The target is a CBS domain containing protein from Pseudomonadota: MLASLKVKDYMNGTKLTFTPEMEIRRAIHQLIEFKISGAPVIDQRGNMIGFLSEKDCMQVALNAAYQGEAAGRVEEFMHHGVETIDYEASIIDVADIFLRKAYKCMPVIKENRLVGSITRQGILKALEKTANPDSRKPISSQSTKQTIHVSSPN

The starting design is a 69-residue minibinder: MTLRELFERAKREGDAKNTSILAYQAARRGRLDDALEFFDEFFEMEPGPEGEVYRPAYERAREARRARQ

The predicted pose of the binder on its target:
Amino acid sequence: MLASLKVKDYMNGTKLTFTPEMEIRRAIHQLIEFKISGAPVIDQRGNMIGFLSEKDCMQVALNAAYQGEAAGRVEEFMHHGVETIDYEASIIDVADIFLRKAYKCMPVIKENRLVGSITRQGILKALEKTANPDSRKPISSQSTKQTIHVSSPN
Amino acid sequence: MTLRELFERAKREGDAKNTSILAYQAARRGRLDDALEFFDEFFEMEPGPEGEVYRPAYERAREARRARQ
């Protein structure tokens, strides 16, 4: 019972994603409009292939200043190398990673597809459920919505 | 500044990320000789698996150049 809790049951949904073909100015507009510091990049088959952050977009602004316009596709500016977790992973495995690494959240993947994110709050919610298995105590799950971060820059 | 001038600065500064961006931009603009040169410099800056994720973009630019000639 203890080790049976899965990431998929405590992960958050995704608010914003990009495609690699999306025009970069549209992606920047969406980051501003949604007030999000970055978002994952998903290909036509649903695979997560990168991440576009505010930092990446600063380079777009610099290039525009030198060349007269911001032009290009998300794939030209995005970065790679985002550590992920499988959606069937146990909560214990993810908690171990968060104890050893300075991650604030991790993207959750099912068969190379982004399906959500897991945060320290999600892990704490799972641990609270194991401490309070009885229905007499409500589980406080309603206020765990957060901005999704798939990279770890501070 | 031109793509060439930006590339030469990125090269002097060791800015691998901007070098990859400039390679993509050269390729999109049809500057295929430049794009392949910029990718070659990038691969020297980022050898190994992290750089290899850019190999498909390099190959597309190489194929596009070959098809023009």

The site combines helical target residues, including acidic D56, E75 and E76, polar Q59 and Q67, and aromatic F77, with loops around target A71 and M78 to H80. The binder's helix 2 makes most of the contacts, while helix 1 rests against target Y66 and Q67, and helix 4 reaches target E75 and H80.

All structures and binding outcomes here are computed predictions, with no experimental measurements behind them. Each step modifies the baseline, the best design so far. Residues belong to the binder unless marked as the target's.

Which label fits N18Q/D34E/V53I: beneficial, detrimental or neutral? Beneficial, in the prediction, and all three substitutions enter the baseline. On helix 2, N18 hydrogen bonds to target Q59, and the longer Q18 also reaches target N63. Position 34 on helix 3 makes no steady contact, and I53 on helix 4 lies against target H80 as valine does. R28 loses a hydrogen bond to the backbone of target A71. Glutamine's reach may help, but no single substitution can take the credit.

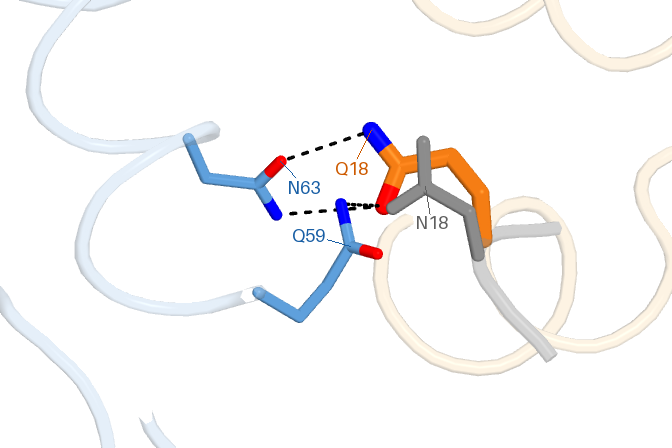
N18Q near target Q59 and N63, with the old side chain gray, the new one orange and target residues blue. In every panel, a dashed line is a polar contact in that particular model; the text follows the consensus of the predictions, so the two can differ.

What verdict would you give S20R? Favourable; predicted binding goes up, and R20 is carried forward. S20 on helix 2 has no lasting contact, whereas arginine hydrogen bonds to the backbone of target E76 and M78. Its length and multiple donors plausibly suit exposed carbonyls. K17 also gains a salt bridge to target D56 and Y24 a hydrogen bond to target E75, while helix 1 gives up contacts with target Y66.

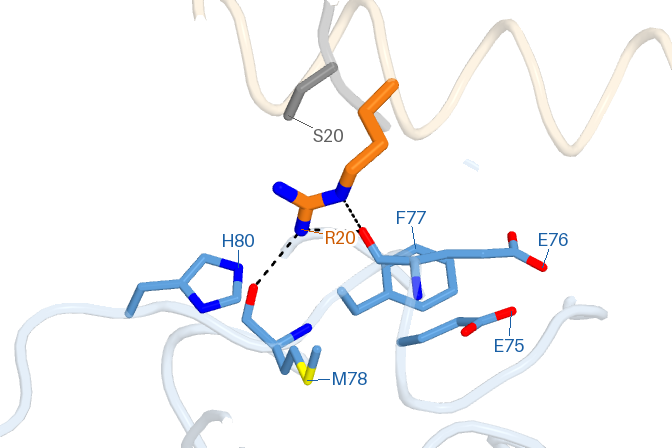
S20R beside target E76, F77 and M78.

A quick check on I21F: gain, loss or wash? A large predicted loss. I21 on helix 2 sits against target F77, and with phenylalanine the binder cannot be placed reliably. Both side chains are hydrophobic, so the ring's bulk or shape is the likely problem.

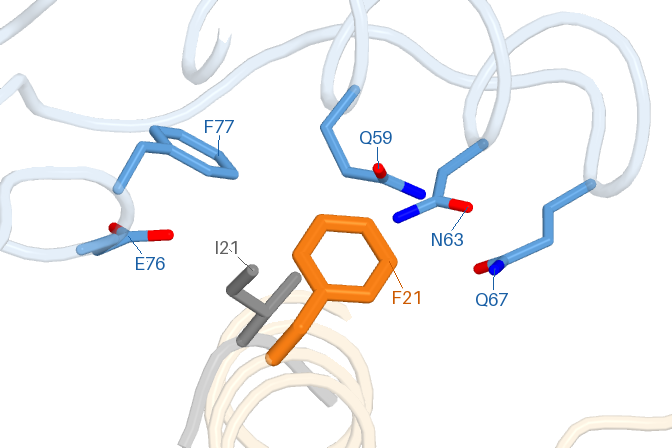
I21F among target Q59, N63 and F77.

How would you classify R28K: enhancing, neutral or detrimental? Detrimental to modelled affinity. On helix 2, R28 forms a salt bridge with target E76, rests on target A71 and, in this baseline, again bonds to its backbone. Lysine keeps both polar contacts but loses the packing, suggesting that arginine's broad, flat tip adds something beyond charge.

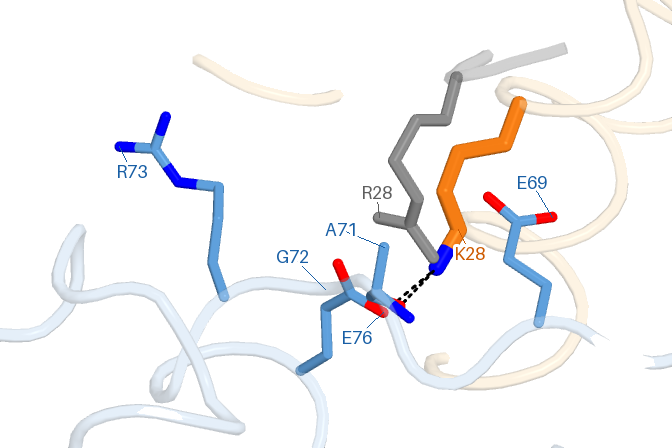
R28K near target E69, A71 and E76.

Is R60Y a good or a bad idea for binding? Bad; predicted binding drops sharply. R60 on helix 4 pairs with target E75, despite lying near the positive target R73. Tyrosine swaps that charge for a rigid ring, and no dependable binding arrangement emerges.

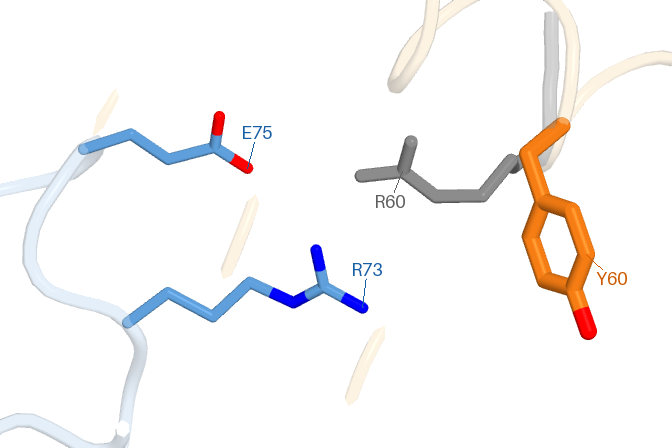
R60Y laid onto the baseline's pose, with target R73 and E75.

With K17N/Y54F/R60D, does the binder become more sticky, less sticky or neither? Far less sticky, by prediction, with no convincing complex. In the baseline, K17 and R60 form salt bridges with target D56 and E75, and Y54 on helix 4 hydrogen bonds to target H80 and the backbone of target E75. The substitutions remove one charge, reverse another and delete the tyrosine hydroxyl. Any of these could contribute.

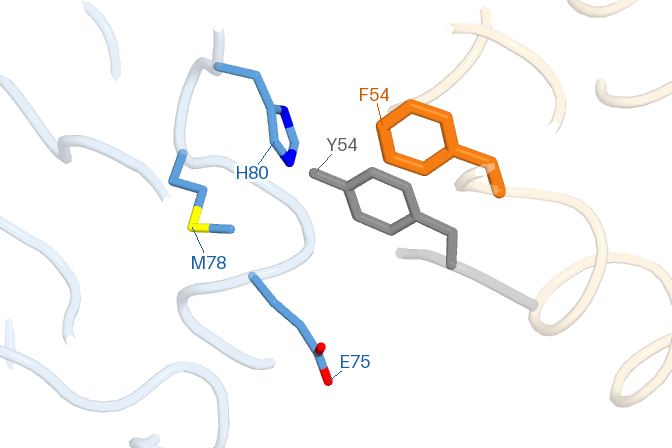
Y54F beside target E75, M78 and H80.

Would you label Y24R beneficial, detrimental or neutral? Strongly detrimental in the model, which leaves the binder's placement uncertain. Y24 on helix 2 lies across target E75 and E76 and hydrogen bonds to the former. Arginine might seem a natural partner for two glutamates, but this spot appears to prefer a ring covering their carbon atoms.

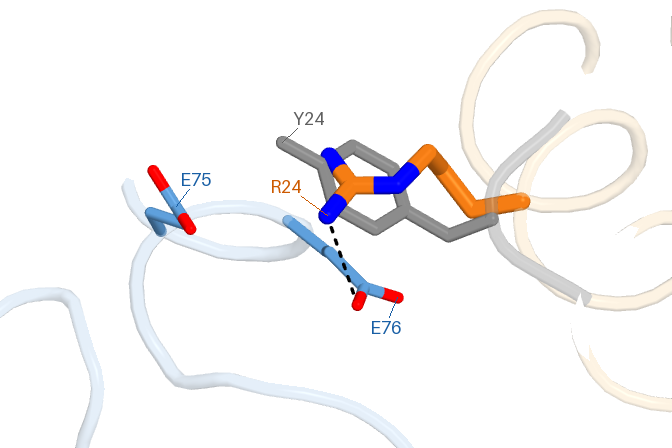
Y24R with target E75 and E76.

What is your verdict on R20Y? Unfavourable; computed binding falls steeply, and no reliable fit is found. Tyrosine's single hydroxyl on a stiff ring probably cannot reproduce arginine's bonds to the backbone of both target E76 and M78.

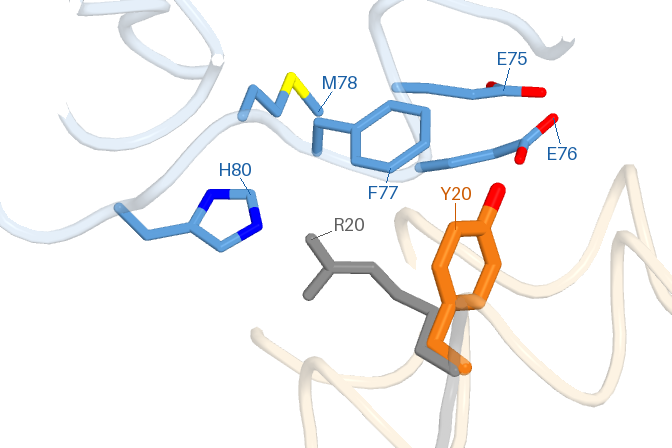
R20Y laid onto the baseline's pose, near target E76, F77 and M78.

Is R28A a gain, a loss or a wash? A large loss in expected binding. Alanine makes no steady contact, giving up target A71 and E76, and Y54 also loses its bond to the backbone of target E75. Lysine's smaller penalty suggests that a long, positive side chain supplies much of this position's value.

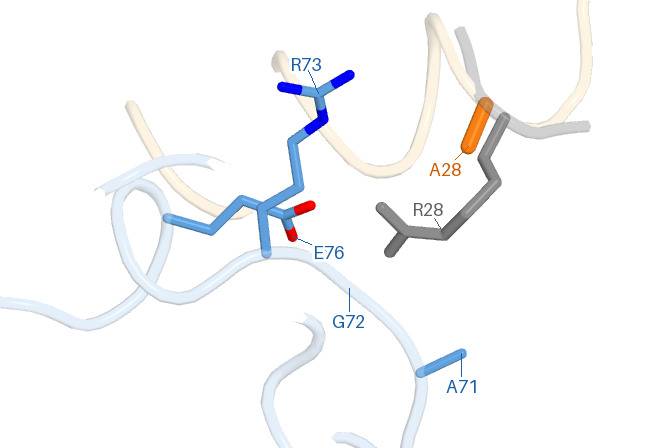
R28A near target A71, G72 and E76.

Would you class R60Q as enhancing, neutral or detrimental? Severely detrimental to predicted affinity. Glutamine loses the salt bridge to target E75 and finds no steady partner. Y24 also lets go of that glutamate, and K17 stops resting on target F77. New contacts elsewhere, including I53 against target H80, apparently fail to compensate.

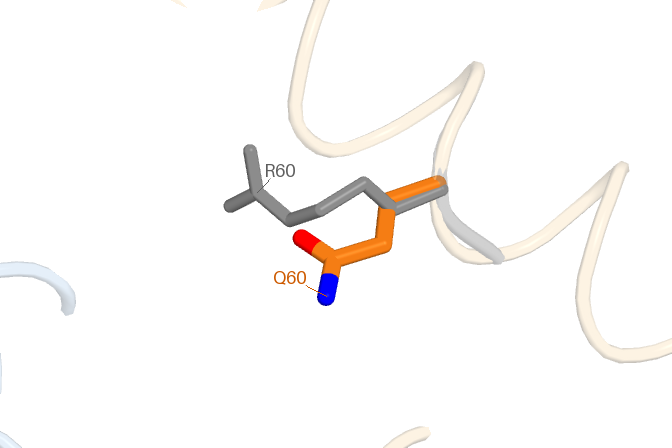
R60Q, with the old binder laid onto the new pose and no target residue close enough to draw.

Good idea or bad idea: R20G? Bad; modelled binding drops heavily, and the complex becomes uncertain. Glycine removes the side chain that holds the backbone of target E76 and M78, and its flexibility may also loosen helix 2.

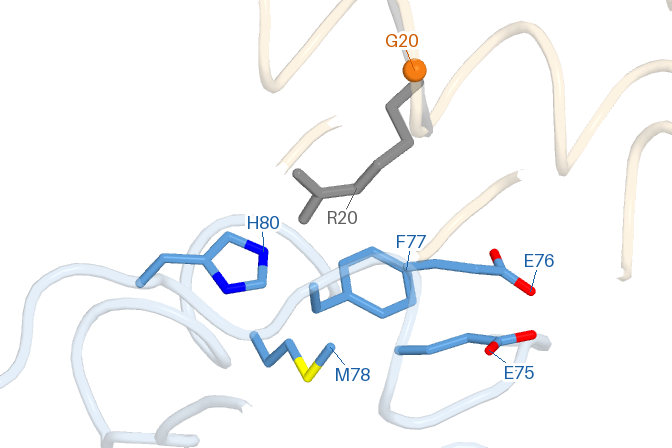
R20G laid onto the baseline's pose, near target E76, F77 and M78.

Does R20Q leave the binder more, less or equally sticky? Less sticky, as predicted here. Glutamine keeps the backbone bond to target E76 but misses target M78. The links from K17 to target D56 and from Y24's hydroxyl to target E75 go too, while contacts with target Y66 return. Keeping one of arginine's two backbone partners may explain why it suffers less than tyrosine or glycine.

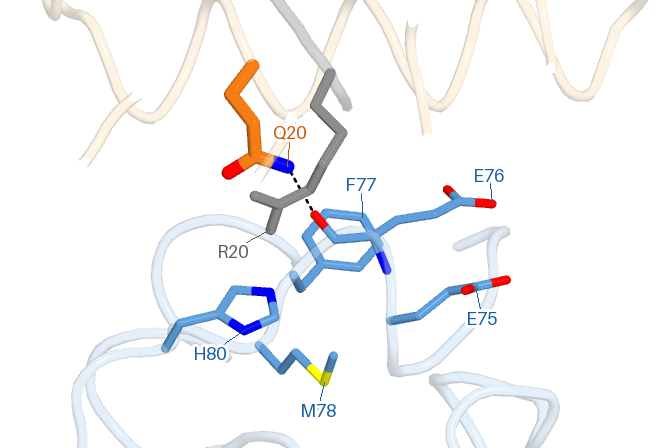
R20Q beside target E76, F77 and M78.

Which label suits G51Q: beneficial, detrimental or neutral? Beneficial for computed binding, so Q51 joins the baseline. Neither residue steadily touches the target. Packing on target M78 passes from Y54 to I53, and R60 loses its salt bridge to target E75. These shifts do not clearly explain the gain, though replacing a flexible glycine may steady helix 4.

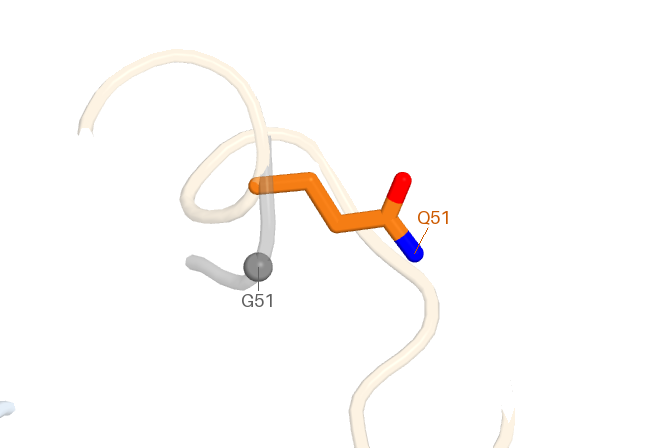
G51Q, with no target residue close enough to draw.

What verdict does R60L earn? Unfavourable; predicted binding goes far down, with no trustworthy placement. In this baseline R60 merely lies near the like charge of target R73, so the contacts do not explain the result. The salt bridge cannot be arginine's whole value, and a role in the binder's own fold or overall charge is possible.

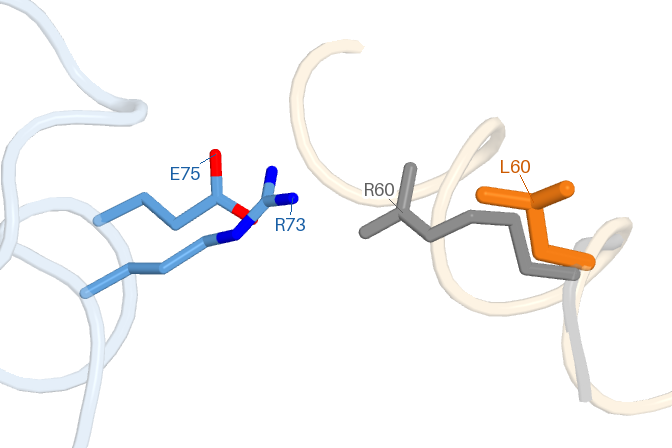
R60L laid onto the baseline's pose, with target R73 and E75.

A quick check on I53K: gain, loss or wash? A large modelled loss. I53 nestles against the hydrophobic target I49 and M78, whereas lysine leans on target H80 instead. Y24's hydrogen bond to target E75 and a salt bridge from R28 to target E69 also disappear. A charged tip probably suits this oily patch poorly.

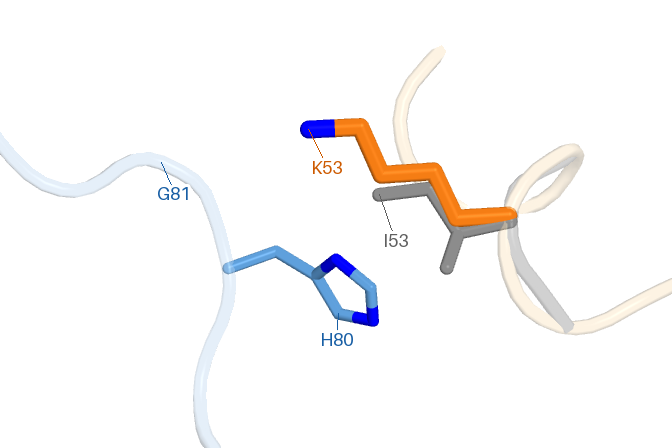
I53K near target H80 and G81, with the old binder laid onto the new pose.

How would you classify L6I/K17R/I53Y: enhancing, neutral or detrimental? Detrimental to expected affinity. On helix 1, L6 rests on target Q67, which I6 only grazes. R17 keeps lysine's salt bridge to target D56 and adds a bond to its backbone, but stops packing against target F77. Y53 retains target I49 and trades target M78 for H80, while Q25 gains a bond to target Q67. Lost packing may outweigh the new hydrogen bonds, but the three effects cannot be separated.

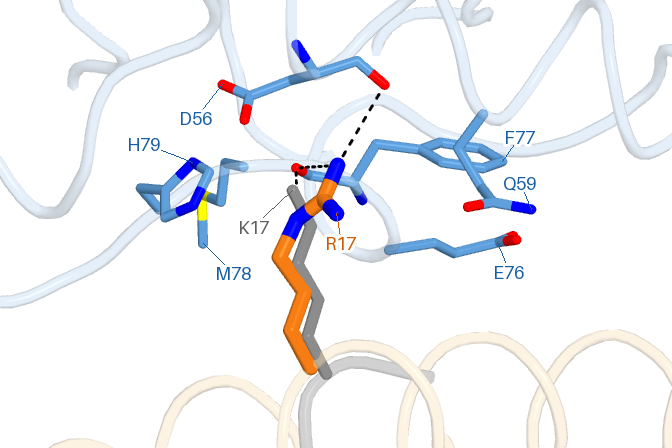
K17R among target D56, Q59 and F77.

Is T19I/E34D/I53V a good or a bad idea? Neither, really; predicted binding holds about steady, and the baseline stays. Positions 19 on helix 2 and 34 on helix 3 have no regular target contact before or after. V53 keeps target I49 but loses target M78, so a smaller hydrophobic residue seems tolerable, at least in this combination.

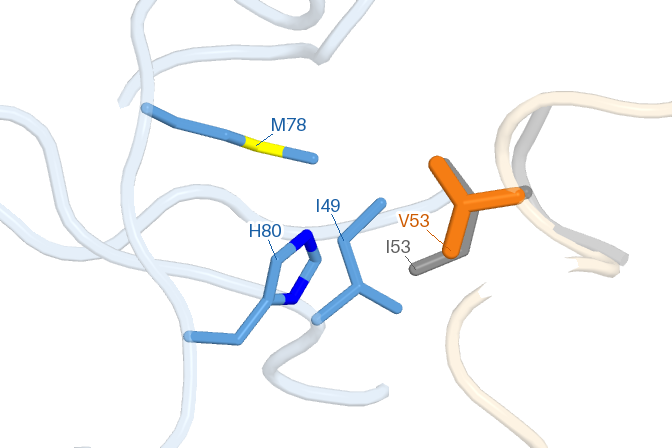
I53V beside target I49, M78 and H80.

With Q25A/R28A/R29S, is the binder more, less or equally sticky? Much less sticky in the prediction, with no settled way to dock. Along helix 2, Q25 brushes target N63 and Q67, R28 pairs with target E69 and E76, and R29 hydrogen bonds to target Q67. The short replacements lack that reach. R28A is very costly alone in an earlier baseline, so this step says little about the other two.

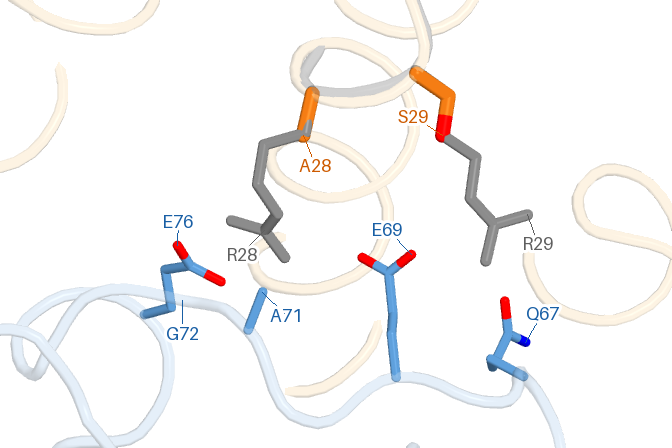
R28A and R29S laid onto the baseline's pose, near target Q67, E69, A71 and E76.

Is Y24S beneficial, detrimental or neutral? Highly detrimental to computed binding, leaving no well-defined complex. Serine keeps a hydroxyl but probably cannot reach target E75 with it, and has no ring to cover target E75 and E76. Together with Y24R, this suggests that tyrosine's shape matters.

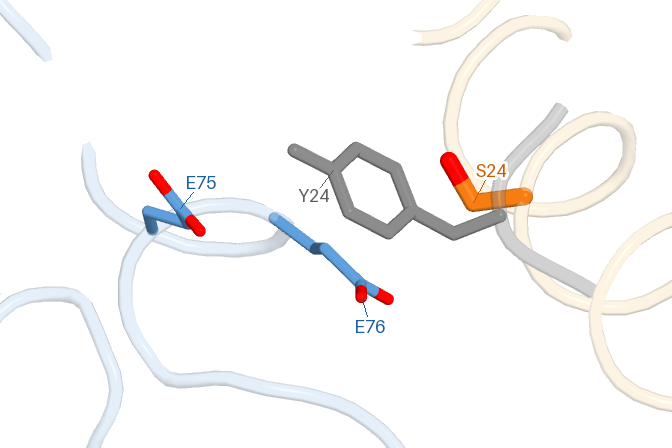
Y24S with target E75 and E76.

The best design carries N18Q/S20R/D34E/G51Q/V53I. Its interface is confidently modelled, and it is predicted to bind far better than the start: MTLRELFERAKREGDAKQTRILAYQAARRGRLDEALEFFDEFFEMEPGPEQEIYRPAYERAREARRARQ

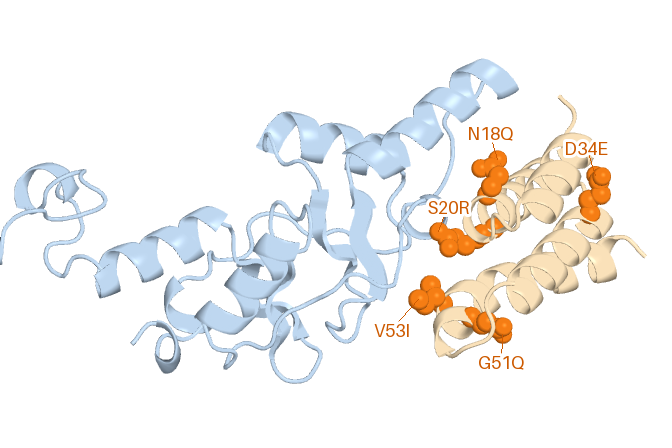
The final complex, with the target pale blue, the binder pale orange and side chains that differ from the start as orange spheres.

For this target, the predictions favour a helix that grips the stretch from target E75 to M78 through both backbone and side chains. On helix 2, that means arginine at 20 for two backbone partners, isoleucine at 21 against target F77, tyrosine at 24 across the glutamates, and arginine at 28 for target E69, A71 and E76. K17 pairs with target D56, L6 and R29 meet target Q67, and Y54 holds target E75 and H80, although none of these four is tested alone.

On helix 4, the predictions favour a branched hydrophobic residue at 53 against target I49, glutamine over glycine at 51, and arginine at 60, for reasons the contacts leave open. They argue against shortening or neutralising the arginines at 20, 28 and 60, putting a bulky ring at 21, or placing a positive charge at 24 or 53, however acidic the site looks overall.